# Shaping a minibinder for UPF0303 protein BamMC406_1480

The target is UPF0303 protein BamMC406_1480 from Burkholderia ambifaria.

Target sequence: MDIAHDLQSIGAQEQALVFPHFDPARAWALGNRMHALATARGHAIAIDIVTFGQPLFYAALAGATPDNADWVRRKRNVVAHFRRSSYAIGLRMQQAGASLADKHGLPLSDYSPHGGSFPLTVAGAGVIGSITASGLPQRADHEFVVEALCAELGQDYAALALARS

Starting binder: MKIKESKSKFSEEQIEEIKKDFEELDKKFPGNISLEITEDSIIFGRIGSDSNSDEFYEDFLKLMKQGSH

The predicted pose of the binder on its target:
Amino acid sequence: MDIAHDLQSIGAQEQALVFPHFDPARAWALGNRMHALATARGHAIAIDIVTFGQPLFYAALAGATPDNADWVRRKRNVVAHFRRSSYAIGLRMQQAGASLADKHGLPLSDYSPHGGSFPLTVAGAGVIGSITASGLPQRADHEFVVEALCAELGQDYAALALARS
Amino acid sequence: MKIKESKSKFSEEQIEEIKKDFEELDKKFPGNISLEITEDSIIFGRIGSDSNSDEFYEDFLKLMKQGSH
């Protein structure tokens, strides 16, 4: 794994995957796209779309566990705090040899710097929320969200995807 | 609250508990809640936007943890 390359790729994903506008109807459309993709692939995940302070979409697919809901909460909190994807923050902590608890005073009981939560960014407004999946290995959770965003926004996922390990 | 149901892997008891819990949540925090129960999924959407979002989200997450028996 090349952490520096992955961080660069995630930076490009975050810059490219920006909504021109966002509202509850858009969240419903994106959420149903993610649900359809997960269903077609047999994923046992939870899917979450929030603007900060307002839950707009949540789906629990069969096989998802109570732990998935708690993982969603903890990943989303990382995006809310750092305004960056939870995977990028996790890779930065790994690169620094540090934990969120030690470096930032953020308890791991409330913050999970693991892949699967991605900043919801709107042109002209910045990061206003998060889009989260939980239930796959963390790199796959992250890329699932990115792929769904690419389809929703008309971006080329093959060009934005993380390198195969 | 709008509810859409299809034939589901969830039991009648699970479905009734989910509906009751979301009806209580919608009453406490009015806001155009949409609940869909499919063969293998529970799907929630919220289109209205009243501003008690922190308390709502805590209650919502508690509900989703309970519903994941």
């Amino acid at each position: 794994m090349d952490i520096a390359h992955d961080l660069q790729s995630i930076g490009a994903q975050e810059q490219a995957l920006v909504f021109p506008h966002f509202d509850p109807a858009r969240a419903w459309a994106l959420g149903n796209r993610m649900h359809a993709l997960a269903t077609a692939r047999g994923h046992a995940i939870a899917i979450d779309i929030v603007t900060f302070g307002q839950p707009l979409f949540y789906a629990a697919l069969a096989g998802a566990t109570p732990d998935n809901a708690d993982w969603v909460r903890r990943k989303r909190n990382v995006v809310a705090h750092f305004r960056r994807s939870s995977y990028a923050i996790g890779l930065r902590m790994q690169q620094a040899g540090a934990s969120l608890a030690d470096k930032h005073g953020l308890p791991l009981s409330d913050y999970s710097p693991h892949g699967g939560s991605f900043p919801l960014t709107v042109a002209g407004a910045g990061v206003i929320g998060s889009i989260t999946a939980s239930g796959l290995p963390q790199r796959a959770d992250h890329e699932f969200v990115v792929e769904a965003l690419c389809a929703e926004l008309g971006q080329d996922y093959a060009a934005l995807a993380l390198a195969r390990s | 609250m709008k509810i859409k149901e299809s034939k589901s892997k969830f039991s009648e008891e699970q479905i009734e508990e989910i509906k009751k819990d979301f009806e209580e949540l919608d009453k406490k925090f009015p806001g155009n809640i949409s609940l869909e129960i499919t063969e293998d999924s529970i799907i929630f959407g919220r289109i209205g936007s009243d501003s008690n979002s922190d308390e709502f989200y805590e209650d919502f997450l508690k509900l989703m943890k309970q519903g994941s028996h």

All structures and mutation effects described here are computed predictions, not measurements.

## The loop at binder position 40 and the adjoining strand

The first candidate is D40N+G45S+Q66K, for which the model expects binding to stay about the same. The mutations remove a negative charge from a binder loop, add a hydroxyl to the third strand and put a positive charge on the second helix. Neither this candidate nor the starting design docks convincingly, so there are no contacts to compare. The starting design remains the current lead.

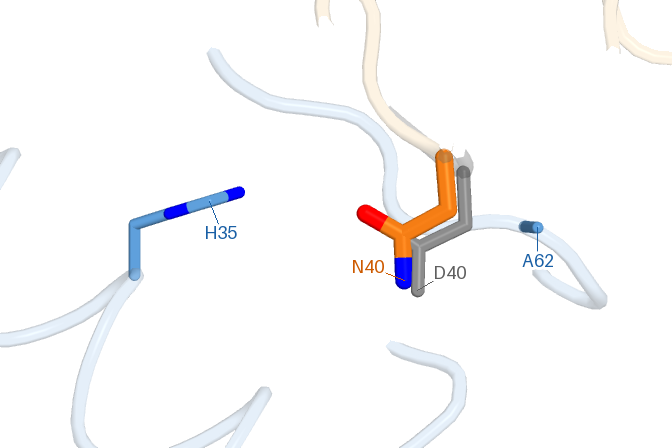
D40N, with the old side chain in gray, the new one in orange, and target residues H35 and A62 in blue. Throughout, dashed lines are the polar contacts of just the one model drawn; the text goes by what most predictions agree on, which may be fewer bonds.

D40N+S49L appears beneficial to predicted binding. The binder now takes a defined position, with the backbone of N40 hydrogen-bonded to that of target A62, and L49, in another loop, grazing target Q54. D40N brought no gain in the previous combination, so either S49L matters or the earlier companion mutations masked a benefit. This candidate becomes the current lead.

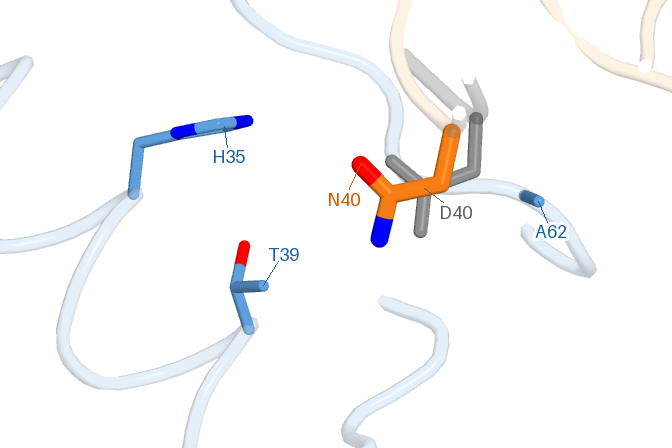
D40N beside target H35, T39 and A62.

N40Q+G45I+S51N is predicted to weaken binding, and is set aside. In the current lead, N40 bonds to target A62, S51 has no lasting contact, and strand residue G45 lies just within reach of target W28 and L56. The candidate has no reliable placement. A branched isoleucine may crowd the space where glycine fits, though the two loop mutations could also contribute.

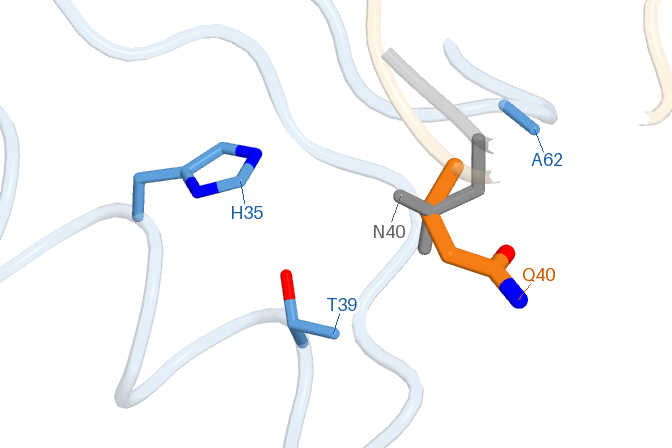
N40Q with target H35, T39 and A62.

If I43N+M64L+H69Y is tested, it is expected to come out behind the current lead. Binder I43 normally rests against target W28, H35, F57 and A59, while M64 meets target Y58 and the terminal H69 brushes target G63 and A64. After mutation, the model cannot settle on a complex. Putting polar asparagine against a largely aromatic patch is the likeliest cause, but it is not tested alone. None of the three is kept.

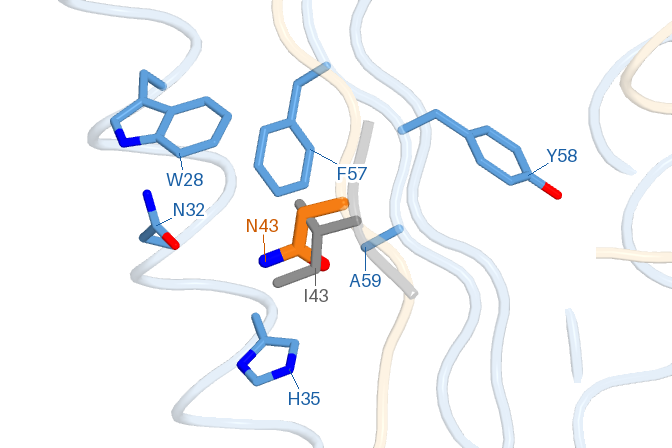
I43N among target W28, N32, H35, F57, Y58 and A59.

## The binder's second helix and nearby loops

For N40R+F60W, the model expects binding to rise. R40 keeps the backbone hydrogen bond to target A62, an interaction that needs no particular side chain. On the helix, F60 lay against target P55 and Y58, and the larger tryptophan reaches F57 as well. Elsewhere, binder R46 gains a hydrogen bond to the backbone of target P55, and binder N52 settles against target Q54. The broader ring plausibly covers this nonpolar surface better, although the gain belongs to the pair. Both mutations enter the current lead.

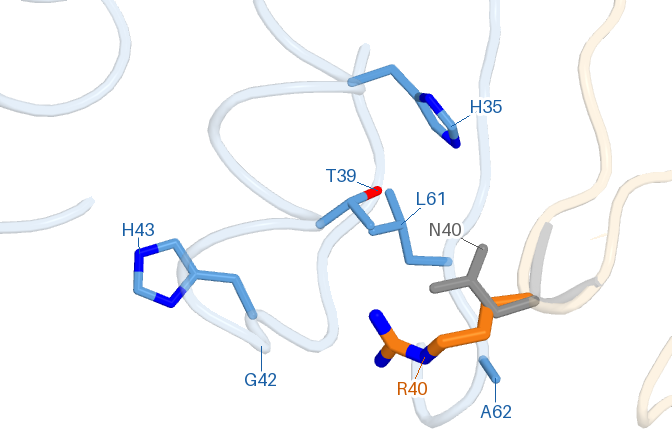
N40R near target H35, T39, G42, H43, L61 and A62.

W60M+L61V appears highly detrimental to modelled binding. The current lead spreads W60 over target P55, F57 and Y58, whereas binder L61 only skims target R73 and R76. With both replaced, no dependable binding position remains. Trading a rigid, flat ring for flexible methionine probably costs more than shortening the lightly engaged leucine. The current lead stands.

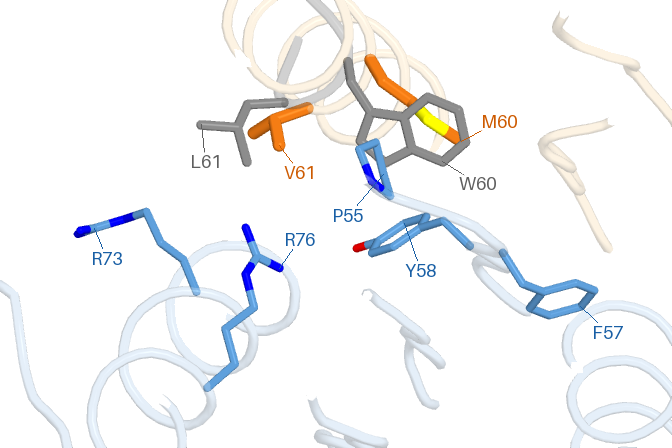
W60M+L61V with target P55, F57, Y58, R73 and R76.

R40I+S68I sharply weakens predicted binding and is dropped. Near the helix end, S68 had hydrogen-bonded to target Y58 and rested on target T65, with which it also shared a backbone hydrogen bond. R40 had supplied the backbone link to target A62. The candidate no longer docks clearly. Isoleucine cannot replace serine's hydroxyl, and its branching might strain the backbone at either site.

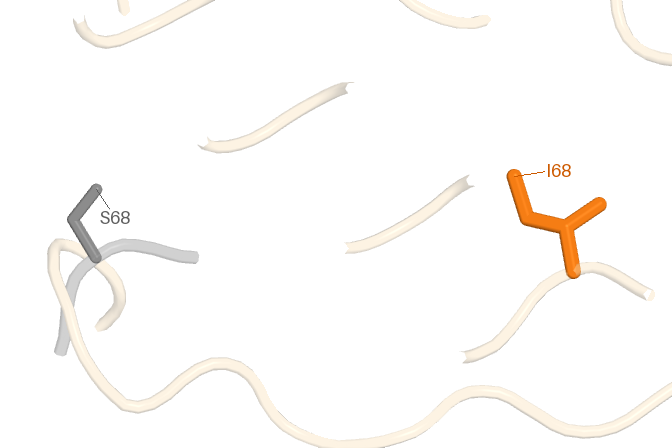
S68I, with the old binder laid onto the new pose and no target residue close enough to draw.

In a test, S41A+S68N+L49K is predicted to finish ahead of the current lead. On the strand, A41 gives up serine's hydrogen bond to target H35 but still nestles against target H35 and L61. K49 loses the contact that leucine was making with target P24. N68 exchanges serine's bonds to target Y58 and T65 for contact with target A64. These changes are mostly losses and do not explain the improvement. All three mutations are carried forward.

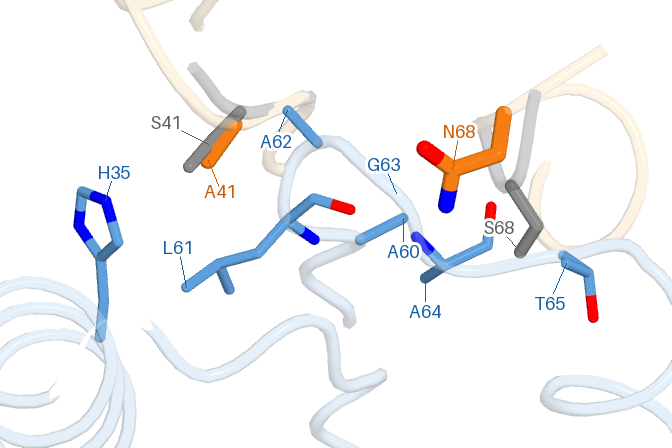
S68N+S41A with target H35 and the stretch from A60 to T65.

For W60Y+N68W, the model expects binding to fall steeply. In the current lead, W60 spans target P55, L56, F57 and Y58, and N68 sits against target A64. The candidate cannot be placed with confidence and is discarded. Tyrosine may cover the nonpolar patch less well, or tryptophan may be too bulky at the helix end. Along with S68I, this suggests that position 68 prefers a modest polar side chain, though neither mutation is isolated.

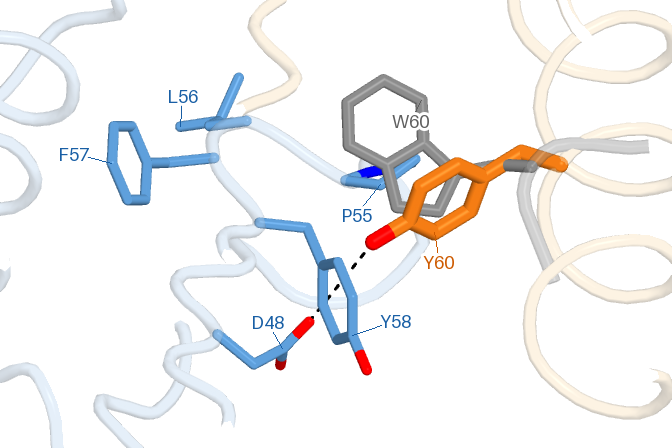
W60Y with target D48, P55, L56, F57 and Y58.

## The strand pairing and its surroundings

E36V+R46P appears very damaging to predicted binding. E36, on the binder's second strand, makes only glancing contact with target W28. R46, on the third, hydrogen-bonds to target Q54, leans on target L56 and pairs with the L56 backbone. The candidate yields no credible complex. Proline lacks an amide hydrogen and fits poorly in a regular strand, so disrupted pairing is a reasonable inference. The current lead is unchanged.

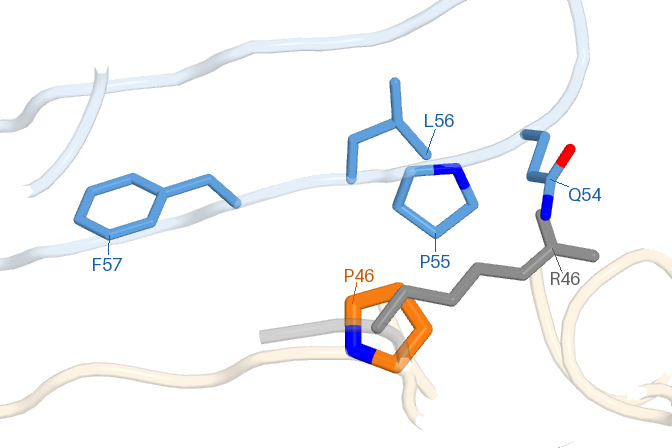
R46P beside target Q54, P55, L56 and F57.

R46P+W60M+M64S greatly weakens computed binding, and is also left behind. It alters the strand residue paired with target L56, removes the ring covering target P55 through Y58, and shortens the methionine lying against target Y58 and V72. No well-defined docking survives. Both strand and helix probably lose their grip, but their shares cannot be separated.

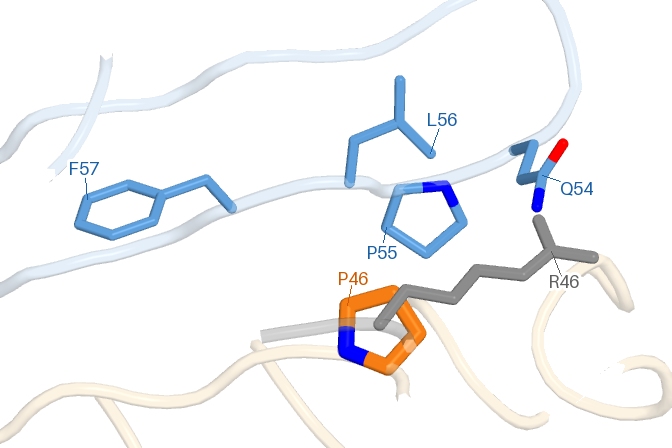
R46P in the triple mutant, with target Q54, P55, L56 and F57.

If R40N+N52P is tested, the prediction puts it slightly ahead of the current lead. Asparagine at position 40 retains the backbone bond to target A62 and adds hydrogen bonds to target H35 and T39. P52 rests against target Q54, which N52 was by now only brushing, and binder T38 gains contact with target H35. Here proline occupies a loop, where its rigidity may be useful. Either mutation could supply the small gain, and both join the current lead.

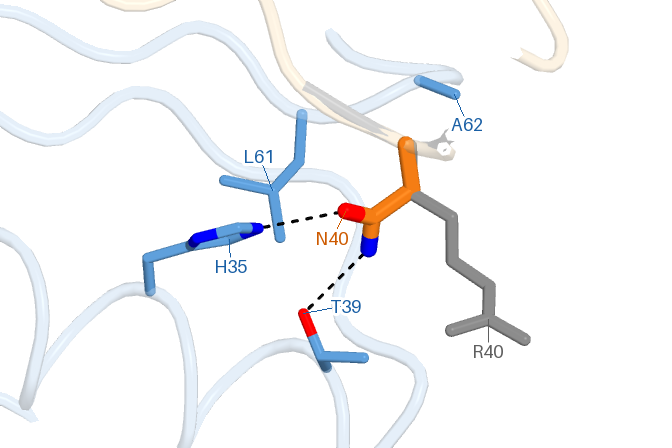
R40N with target H35, T39, L61 and A62.

For R46S+W60F, the model expects binding to fall. S46 preserves both the backbone pairing and the packing with target L56, and adds a hydrogen bond to target Q54. F60 keeps contact with target P55 but loses Y58. Binder F44 also loses its packing against target Y58, binder F56 leaves target P55, and binder N68 loses a hydrogen bond that the current lead makes to the target T65 backbone.

New hydrogen bonds from the backbones of binder K49 and M64, to target Q54 and Y58 respectively, apparently do not compensate. Reduced aromatic packing is a plausible cause, consistent with the earlier gain when F60W was included. R46 and W60 stay.

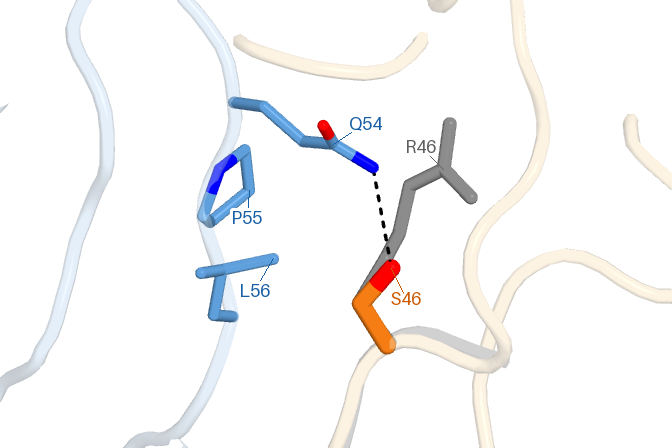
R46S beside target Q54, P55 and L56.

E36S+D50V appears detrimental to predicted binding. Binder position 36 just reaches target W28 before and after, and loop position 50 has no persistent target contact in either form. Farther away, binder N68 loses its hydrogen bond to the target T65 backbone. The local contacts do not account for the decline, which may reflect an indirect effect of removing two negative charges. Neither mutation is kept.

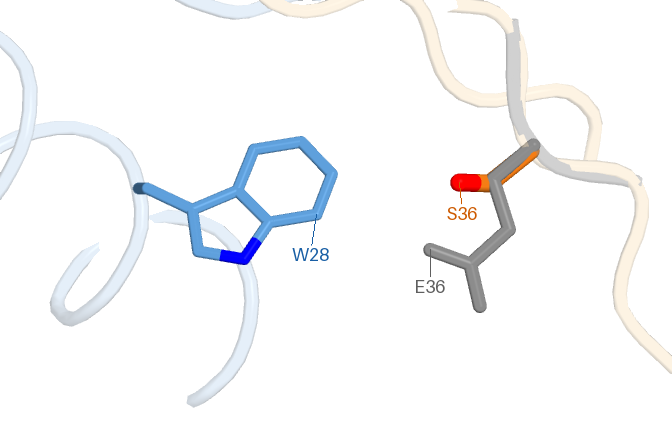
E36S beside target W28.

## The whole interface

The best design overall is the lead produced by R40N+N52P. It differs from the start by D40N+S41A+S49K+N52P+F60W+S68N and is predicted to bind far better, although confidence in its interface is only moderate.

Final binder: MKIKESKSKFSEEQIEEIKKDFEELDKKFPGNISLEITENAIIFGRIGKDSPSDEFYEDWLKLMKQGNH

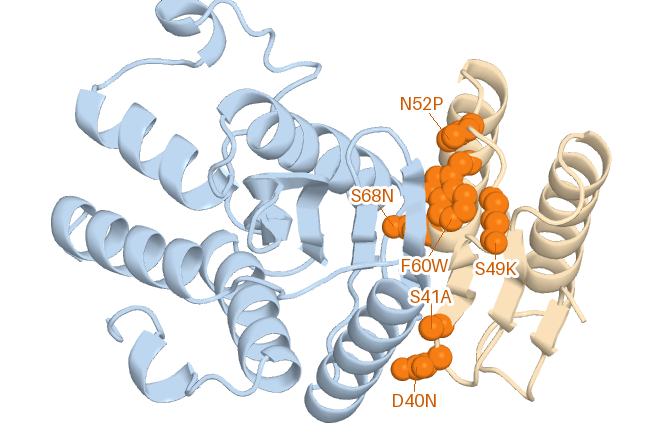
The final complex, with the target in pale blue, the binder in pale orange, and side chains that differ from the start as orange spheres.

The predictions favor a binder strand that pairs with the target's backbone: binder I42, F44 and R46 bond to target A60, Y58 and L56, respectively. Binder N40 extends this pairing to target A62, and its short polar side chain suits target H35 and T39. Along the strand, the favored design has a small residue at 41, a hydrophobic one at 43 facing target W28 and F57, and an aromatic one at 44 against target Y58.

On the binder helix, they favor broad nonpolar coverage: aromatic F56 and Y57 against target P55, tryptophan at 60 across target P55 and Y58, and methionine at 64 against target Y58 and V72. A modest polar residue at binder position 68 can hydrogen-bond to target Y58 and T65, and a loop proline at 52 fits against target Q54.

Because every candidate combines mutations, advice on single positions remains an inference. With that limit, the predictions argue against proline at binder position 46, a polar residue at 43, bulk at 45, smaller side chains at 60, replacing methionine at 64, and large hydrophobic residues at 68.